Target, general stress protein CsbD from Bacteriovorax sp.: MSTEQHHVSWESVKNKIMHKWKKFEDSDIESMKEDLGMLSEKLQSLYSYPKSKADQEMKEFRTTLEEKPKHH

Starting antibody Fv: VH: QVQLEQSGAEVKKPGSSVKVSCKASGPDADVGPLSWVRQAPGQGLEWMGRIFTLRGRTNYAQKFQGRVTFTADKSTATSYMELRSLKSEDTAVYYCARGVNPVLPFLLEVWGLGTTVTVSS VL: DIVMTQSPLSLPVIPGEPASISCRSSQSLLDSYGFTELDWYLQKPGQSPQLLIYLASKRASGVPDRFSGSGSGTDFTLTISRVEAEDVGVYYCLQVLDKTPLTFGGGTKLEIK

Predicted starting complex, target first:
């Protein structure tokens, strides 16, 4: 919990990508560090998604990560 | 917490070069590209460009294309901005700034304290 | 490059009263994912800029709730519901739309009357 900022860690983002999209190799995911917007492009290439579906998946994924985590 | 530590003030002559350093520390200090932003005395903020520190890819604002070089040394977590062919109008405070949220990598959430560069003869 | 235009250039305010700062972009800041990539910063005298608002309307950690951001498309507003002496400084908007160079607005200097 660095400086009371409520944002996900890179490891958490990486694990969620690996869980949801099993075709990605670790090197694919690491290449998106600093530039998560590349996920849409990689979905198009690895999953053959049309751009509209890839963008929709990115929107949904990013929206999930933007919410503050709720822990007990 | 992420912190950005910048090198100290510099006084330079016209026509010379300056190289400013920015050292990152803290967890997830490498989840966003590092931007360089300058501010001339009494003026607004001016984005100079950014470096994706893990791969070395750079984007330079057109005004600085050809005069500026960004580099990053991953082993020391230190990035550098070199500005060449200095003119008096390059007198400014130079900031590094970086995102620390992997979902918002371009958000300039953490800033260095700035490095004053004075160009005078 | 996306041009960011702020108004007013200078904003004298009486403490306790509201203040409003405008930022306008030369093109829409809505990205392909439906997020509005407009941020607000405050630079207090002698300090580095600090983040106030991101995604047009979300407050950064530690920012008082008297600060709010609104707008969409090309027209954005930062509102301070009750100005305090510690709010003096220069306010900047910044667009961070992917695939474009980042560009700041020209700044709005908030001063106490």
């Amino acid at each position: 919990m660095s400086t009371e900022q409520h944002h996900v860690s890179w490891e958490s983002v990486k694990n969620k990508i690996m869980h949801k999209w099993k075709k990605f190799e670790d090197s694919d995911i690491e290449s998106m560090k600093e530039d998560l917007g590349m996920l849409s492009e990689k979905l198009q290439s690895l999953y053959s998604y049309p751009k509209s579906k890839a963008d929709q998946e990115m929107k949904e994924f990013r929206t999930t990560l933007e919410e503050k985590p709720k822990h007990h | 917490q992420v912190q950005l530590e910048q090198s100290g003030a510099e006084v330079k002559k016209p026509g010379s070069s300056v190289k400013v350093s920015c050292k990152a520390s803290g967890p997830d200090a490498d989840v966003g590209p590092l931007s360089w932003v300058r501010q001339a005395p009494g003026q607004g903020l001016e984005w100079m460009g950014r470096i994706f520190t893990l791969r070395g890819r750079t984007n330079y604002a057109q005004k600085f294309q050809g005069r500026v070089t960004f580099t990053a040394d991953k082993s020391t977590a230190t990035s550098y901005m070199e500005l060449r062919s200095l003119k008096s109008e390059d007198t400014a405070v130079y900031y590094c700034a970086r995102g620390v949220n992997p979902v918002l990598p371009f958000l300039l959430e953490v800033w260095g304290l700035g490095t004053t560069v004075t160009v005078s003869s | 490059d996306i041009v960011m235009t702020q108004s007013p250039l200078s904003l004298p305010v009486i403490p306790g009263e509201p203040a409003s700062i405008s930022c306008r972009s030369s093109q829409s800041l809505l990205d392909s994912y439906g997020f509005t990539e407009l941020d607000w910063y405050l630079q207090k005298p002698g300090q580095s800029p600090q983040l106030l608002i991101y995604l047009a309307s979300k407050r950064a950690s530690g920012v008082p709730d008297r600060f709010s951001g609104s707008g969409s498309g090309t027209d954005f507003t930062l509102t301070i519901s009750r100005v305090e002496a510690e709010d003096v400084g220069v306010y900047y908007c910044l667009q961070v739309l992917d695939k474009t160079p980042l560009t700041f607005g020209g700044g709005t200097k908030l001063e106490i009357k």

The site combined the target's N-terminal stretch with several helical segments. CDR-H1 and CDR-H2 of VH gathered around target Lys33, Glu34 and Asp35. CDR-H3 laid Pro102 against target Val8, Trp10 and Val13, and Val103 against target Arg62, Leu65 and Glu66. In VL, CDR-L1 reached target Gly37, Ser40 and the helix face from Asp55 to Arg62.

All structures and effects on binding described here were computed, not measured. Residues were numbered sequentially along each chain, without an antibody numbering scheme.

## Step 1: VH Pro33

The first swap was VH proline 33 to asparagine, in CDR-H1, where the proline rested against target Glu34. Predicted affinity fell sharply, and the starting design remained the running best. The variant had no reliably modelled binding position. Proline restricts the backbone, so it may have held the loop in a shape that asparagine could not maintain.

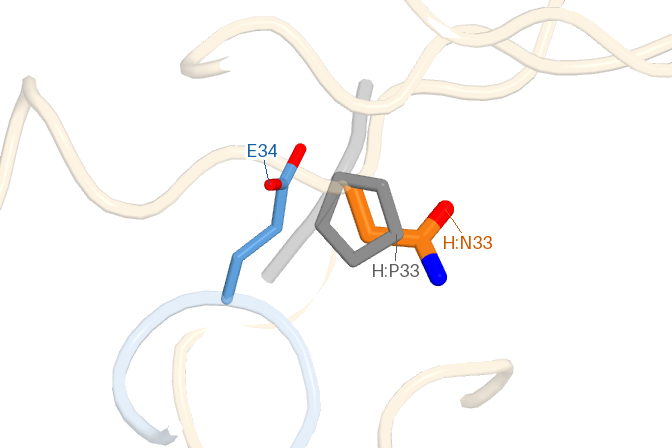
VH proline 33 to asparagine beside target Glu34, with the old side chain in gray, the new one in orange and the target in blue. These views use one predicted model apiece and draw its polar contacts as dashes; the description keeps to bonds found in a majority of the models.

## Step 2: VH Phe52

VH phenylalanine 52 to lysine replaced a CDR-H2 ring that lay against target Glu34 and Asp35. The result was a large decrease in predicted affinity, and the swap was dropped. No convincing complex emerged. Although lysine complemented the acidic pair in charge, a broad, flat packing surface probably mattered more here.

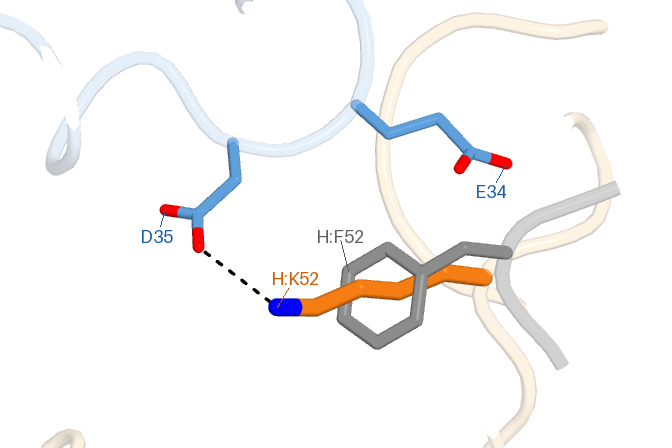
VH phenylalanine 52 to lysine, with target Glu34 and Asp35.

## Step 3: VH Glu109 and VL Phe35

This step paired VH glutamate 109 to arginine with VL phenylalanine 35 to tryptophan. The glutamate, in CDR-H3, only grazed target Gln5, while the phenylalanine, in CDR-L1, leaned on target Arg62. Predicted affinity dropped steeply, so neither swap was kept. The modelled complex was too uncertain to show whether the charge reversal, the larger ring or both were responsible.

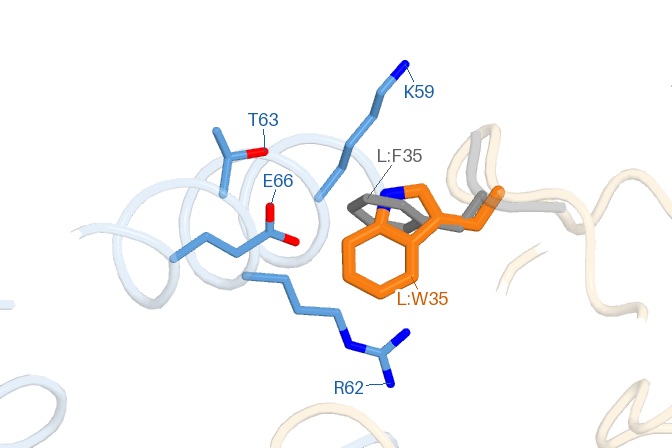
VL phenylalanine 35 to tryptophan, with target Lys59, Arg62, Thr63 and Glu66.

## Step 4: VH Arg55

VH arginine 55 to serine shortened a CDR-H2 side chain that had only brushed target Ser31. Predicted affinity increased, and the variant became the running best.

VH Ser55 hydrogen-bonded to target Glu34 through both its backbone and its side chain, while VH Pro33 and Thr53 lost their contacts with that glutamate. In CDR-H1, Asp28 gained packing and a hydrogen bond at target Trp10, and Val31 settled against target Lys33. A short hydroxyl side chain, working with the backbone, likely suited the carboxylate better than the long arginine had.

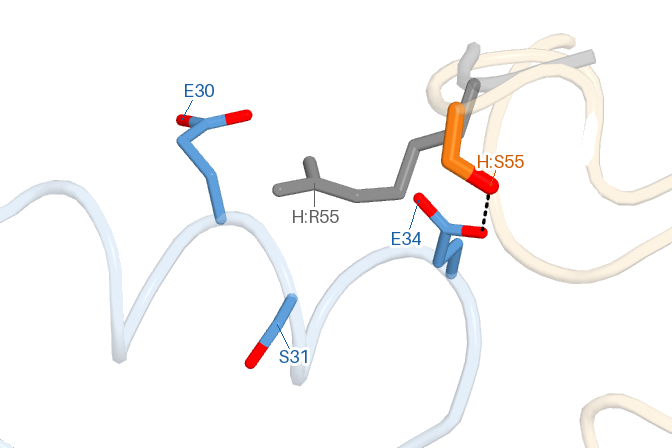
VH arginine 55 to serine, with target Glu30, Ser31 and Glu34.

## Step 5: VH Leu104, VL Phe35 and VL Val96

The swaps were VH leucine 104 to tyrosine, VL phenylalanine 35 to tyrosine and VL valine 96 to threonine. The leucine, in CDR-H3, skimmed target Arg62 and Glu66, the phenylalanine lay on Arg62, and the valine, in CDR-L3, had no consistent partner. Together they raised predicted affinity, and all were carried forward.

VH Tyr104 packed against target Glu66 and hydrogen-bonded to it, which leucine's side chain could not do. VL Lys58 gained a salt bridge to the same glutamate, and VH Val100 met target Gln5. VL Tyr35 touched the target only lightly, and VL Thr96 still made no lasting contact. The bonds to Glu66 offered a plausible explanation, but no swap was tested alone.

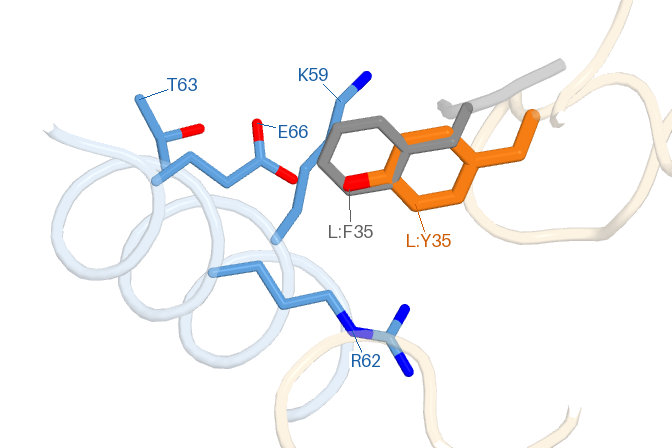
VL phenylalanine 35 to tyrosine, with target Lys59, Arg62, Thr63 and Glu66.

## Step 6: VH Phe52

VH phenylalanine 52 to leucine put a branched aliphatic group in place of the ring covering target Glu34. Predicted affinity decreased greatly, and phenylalanine stayed. The antibody could not be placed with confidence. As with lysine, the likely problem was the missing ring, since hydrophobic character alone did not suffice.

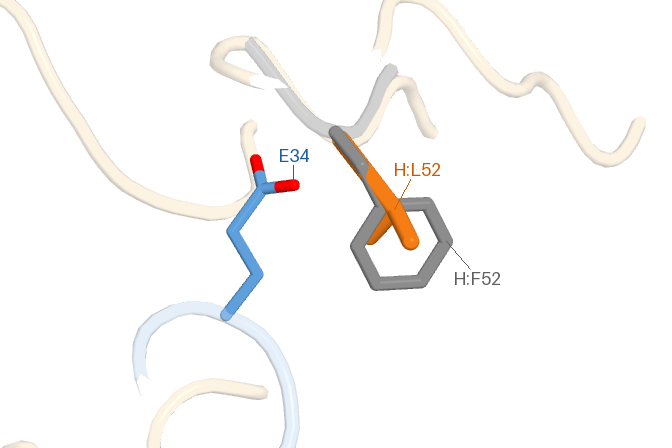
VH phenylalanine 52 to leucine, with target Glu34.

## Step 7: VH Asn101, VL Ser32 and VL Tyr35

VH asparagine 101 to histidine came with VL serine 32 to tyrosine and VL tyrosine 35 to arginine. The asparagine, in CDR-H3, sat against target His7. In CDR-L1, the serine grazed target Lys51 and Asp55, and the tyrosine grazed Lys59 and Arg62. A large loss of predicted affinity left the running best unchanged. No dependable complex was obtained. Arginine may have been repelled by its basic neighbours on the target, though either new ring could also have crowded the interface.

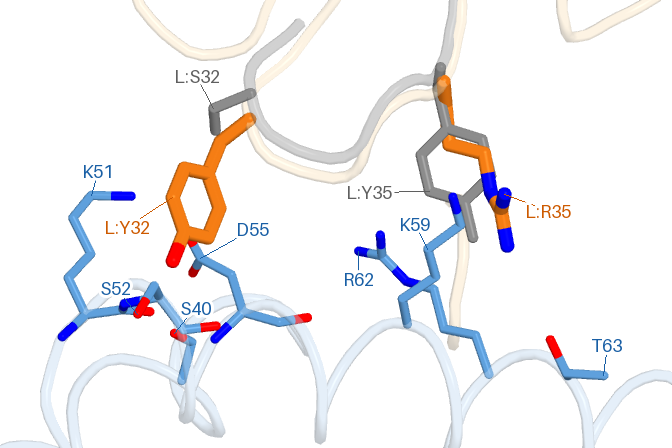
VL tyrosine 35 to arginine and serine 32 to tyrosine, laid onto the earlier design's pose near target Lys51, Asp55, Lys59 and Arg62.

## Step 8: VH Val100 and Tyr104

In CDR-H3, VH valine 100 to isoleucine accompanied VH tyrosine 104 to leucine. The valine contacted target Gln5 and His7, with a backbone hydrogen bond to His7, and the tyrosine bonded to target Glu66. Predicted affinity decreased, and the pair was discarded.

Neither new residue held a steady contact. The salt bridge from VL Lys58 to target Glu66 also disappeared, as did the packing of VH Val103 on target Arg62. This fitted a role for the tyrosine's hydroxyl, although extra bulk at VH position 100 may have contributed.

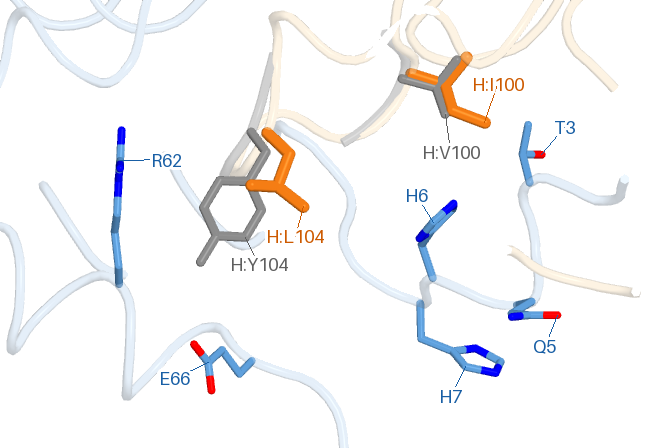
VH valine 100 to isoleucine and tyrosine 104 to leucine, with target Gln5, His7, Arg62 and Glu66.

## Step 9: VH Leu54, Ser55 and Val103

This step combined VH leucine 54 to lysine, serine 55 to phenylalanine and valine 103 to leucine. Leu54 lay across target Lys33 and Glu34, Ser55 bonded to Glu34, and Val103 touched target Arg62, Leu65 and Glu66. Predicted affinity fell far below that of the running best, which was retained.

The antibody shifted on the target. VH Lys54 formed a salt bridge with target Glu30, and VH Leu103 reached target Val8 and Val13. However, VH Phe55 lacked the serine's hydrogen bonds, and CDR-H1 lost contacts with target Trp10 and Lys33. The new contacts apparently did not compensate for those displaced.

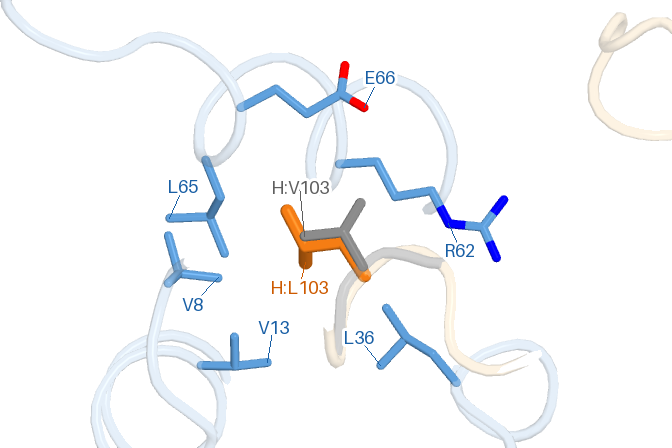
VH valine 103 to leucine, with target Val8, Val13, Leu36, Arg62, Leu65 and Glu66.

## Step 10: VH Gly32, Phe52 and Val100

The swaps were VH glycine 32 to lysine, phenylalanine 52 to tyrosine and valine 100 to glutamine. The glycine, in CDR-H1, shared a backbone-to-backbone hydrogen bond with target Lys33, the phenylalanine covered Glu34, and the valine met Gln5 and His7. Predicted affinity declined sharply, and none was kept. The binding position was unresolved. A side chain at VH position 32 might have obstructed the close backbone approach, but the effects could not be separated.

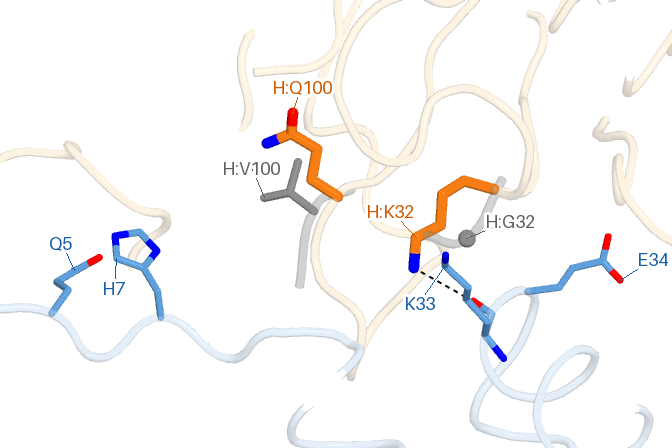
VH valine 100 to glutamine and glycine 32 to lysine, with target Gln5, His7, Lys33 and Glu34.

## Step 11: VH Asp30 and Val103

VH aspartate 30 to glutamate and valine 103 to isoleucine each added one carbon. The aspartate, in CDR-H1, formed a salt bridge with target Lys33, and the valine rested on target Arg62, Leu65 and Glu66. The pair caused a large decrease in predicted affinity and was set aside.

VH Glu30 scarcely reached target Lys33. VH Ile103 kept the valine's partners and added target Val8, but VH Val100 lost its hold on target Gln5 and His7. The salt bridge may have depended on side-chain length as well as charge.

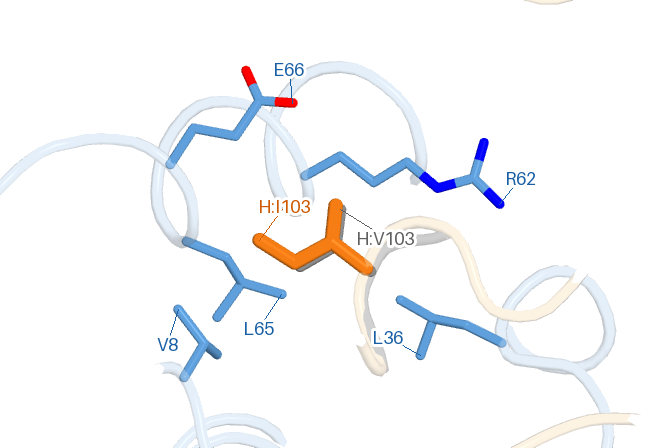
VH valine 103 to isoleucine, with target Val8, Leu36, Arg62, Leu65 and Glu66.

## Step 12: VH Arg57 and Phe106

VH arginine 57 to histidine was tried with VH phenylalanine 106 to asparagine. The arginine, in CDR-H2, had no stable contact in the running best, while the phenylalanine, in CDR-H3, lay against target Asp35. Predicted affinity was much lower, so both original residues stayed.

Neither replacement engaged the target consistently, and VH Asp28 and Val100 lost contacts with target Trp10, Gln5 and His7. The ring may have braced CDR-H3, though a contribution from the arginine could not be excluded.

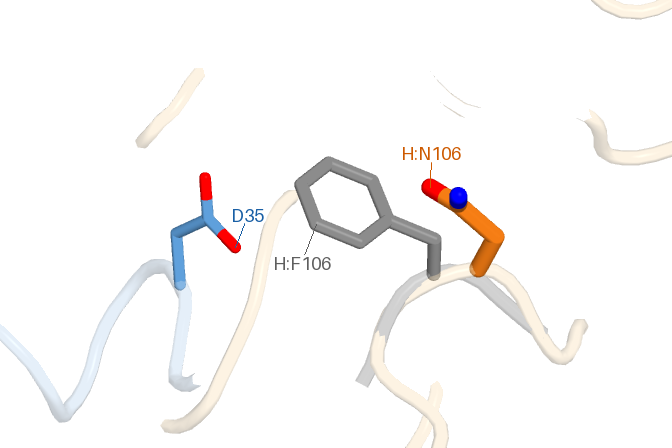
VH phenylalanine 106 to asparagine, with target Asp35.

## Step 13: VH Asp30, Gly32 and Leu54

VH aspartate 30 to glutamate, glycine 32 to lysine and leucine 54 to aspartate all altered partners of target Lys33. These had supplied a salt bridge, a backbone hydrogen bond and packing that extended to Glu34, respectively. Predicted affinity plunged, and the running best stood. No trustworthy complex was available to explain why, but placing aspartate near target Glu30 and Glu34 could have added repulsion to the disturbance around Lys33.

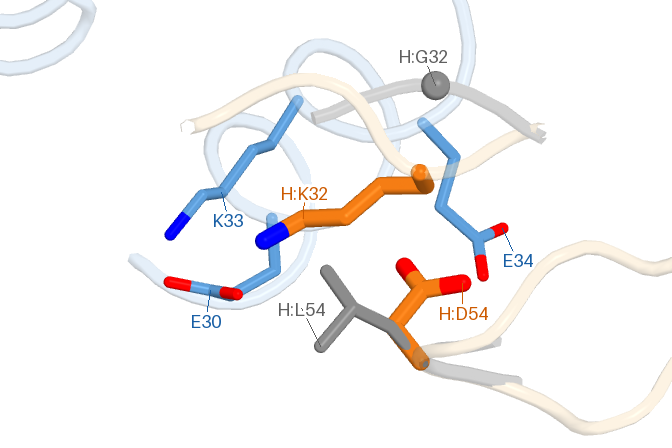
VH leucine 54 to aspartate and glycine 32 to lysine, laid onto the earlier design's pose beside target Glu30, Lys33 and Glu34.

## Step 14: VH Val103

VH valine 103 to isoleucine was tested alone, at the position facing target Arg62, Leu65 and Glu66. Predicted affinity was essentially unchanged, and valine was retained.

Isoleucine added packing on target Val8 and a backbone hydrogen bond to Arg62. These gains were perhaps offset by lost contacts between VH Val100 and target Gln5, and between VL Lys58 and target Glu66. The decrease in step 11 therefore probably came from VH aspartate 30 to glutamate, alone or in combination with isoleucine.

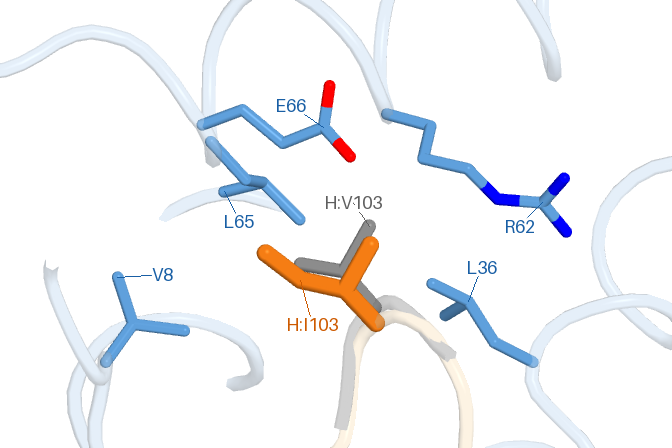
VH valine 103 to isoleucine, among target Val8, Leu36, Arg62, Leu65 and Glu66.

## Step 15: VL Thr100 and Leu102

VL threonine 100 to glutamate and leucine 102 to tryptophan changed CDR-L3 residues that had no persistent contact with the target. Predicted affinity rose, and both swaps entered the running best.

The new residues made no steady target contact either. Elsewhere, VH Tyr104 gained packing on target Arg62, VL Tyr33 hydrogen-bonded to target Glu41, and VL framework residue Gln50 met target Met1, while VH Val100 lost its packing on target His7. Direct contacts at the swapped positions did not explain the increase, which may have reflected an adjustment of neighbouring loops.

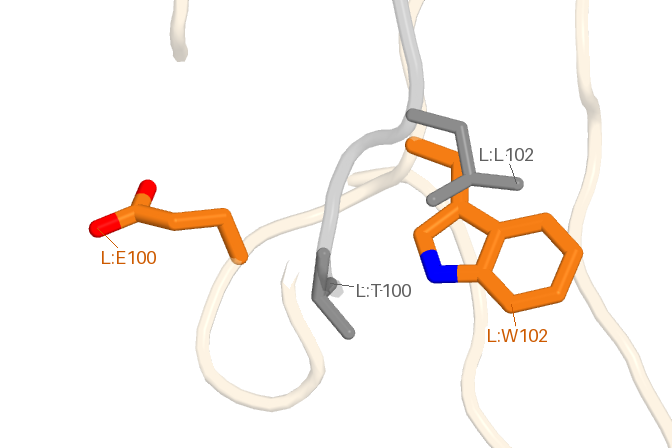
VL threonine 100 to glutamate and leucine 102 to tryptophan, with no target residue near enough to be drawn.

## The resulting design

The best design overall: VH: QVQLEQSGAEVKKPGSSVKVSCKASGPDADVGPLSWVRQAPGQGLEWMGRIFTLSGRTNYAQKFQGRVTFTADKSTATSYMELRSLKSEDTAVYYCARGVNPVYPFLLEVWGLGTTVTVSS VL: DIVMTQSPLSLPVIPGEPASISCRSSQSLLDSYGYTELDWYLQKPGQSPQLLIYLASKRASGVPDRFSGSGSGTDFTLTISRVEAEDVGVYYCLQTLDKEPWTFGGGTKLEIK

It carried VH Ser55 and Tyr104 together with VL Tyr35, Thr96, Glu100 and Trp102, from steps 4, 5 and 15. Its predicted affinity was far higher than that of the starting design, and its interface was modelled with confidence.

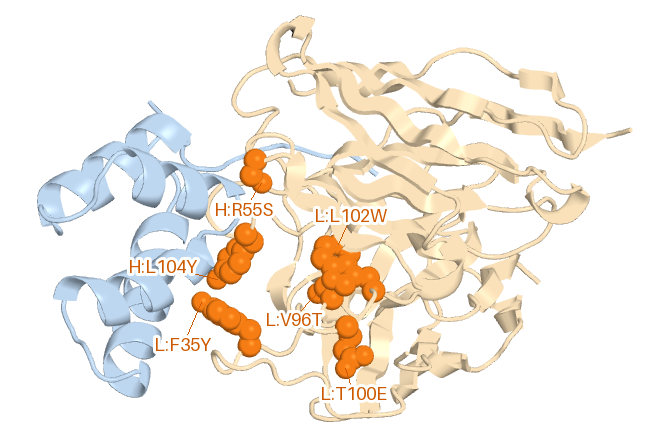
The whole final complex, with the target in pale blue, the antibody in pale orange and side chains that differ from the start as orange spheres.

## What the predictions favored

Around target Lys33 and Glu34, the predictions favored a close fit: a short acid at VH Asp30, glycine at VH position 32, proline at VH position 33, nonpolar packing from VH Phe52 and Leu54, and a small hydrogen-bonding residue at VH Ser55. The evidence was most direct for Pro33, Phe52 and Ser55, whose positions were tested singly.

In CDR-H3, the preferred design placed Val100 and Asn101 along target Gln5 and His7, Pro102 on the hydrophobic patch around target Trp10, and Phe106 against target Asp35. VH position 103 accepted either valine or isoleucine beside target Leu65. Tyrosines combined packing with hydrogen bonds at VH position 104 and VL positions 33 and 35, against target Glu66, the surface around Gly37, and Arg62, respectively.

The predictions argued against removing the VH Phe52 ring, even for a complementary charge, and against trading VH Pro33 for asparagine. Less certainly, because the swaps came in groups, they disfavored lengthening VH Asp30, adding bulk at VH Gly32 or Ser55, charging VH Leu54, removing the VH Tyr104 or Phe106 rings, and placing a positive charge beside target Lys59 and Arg62.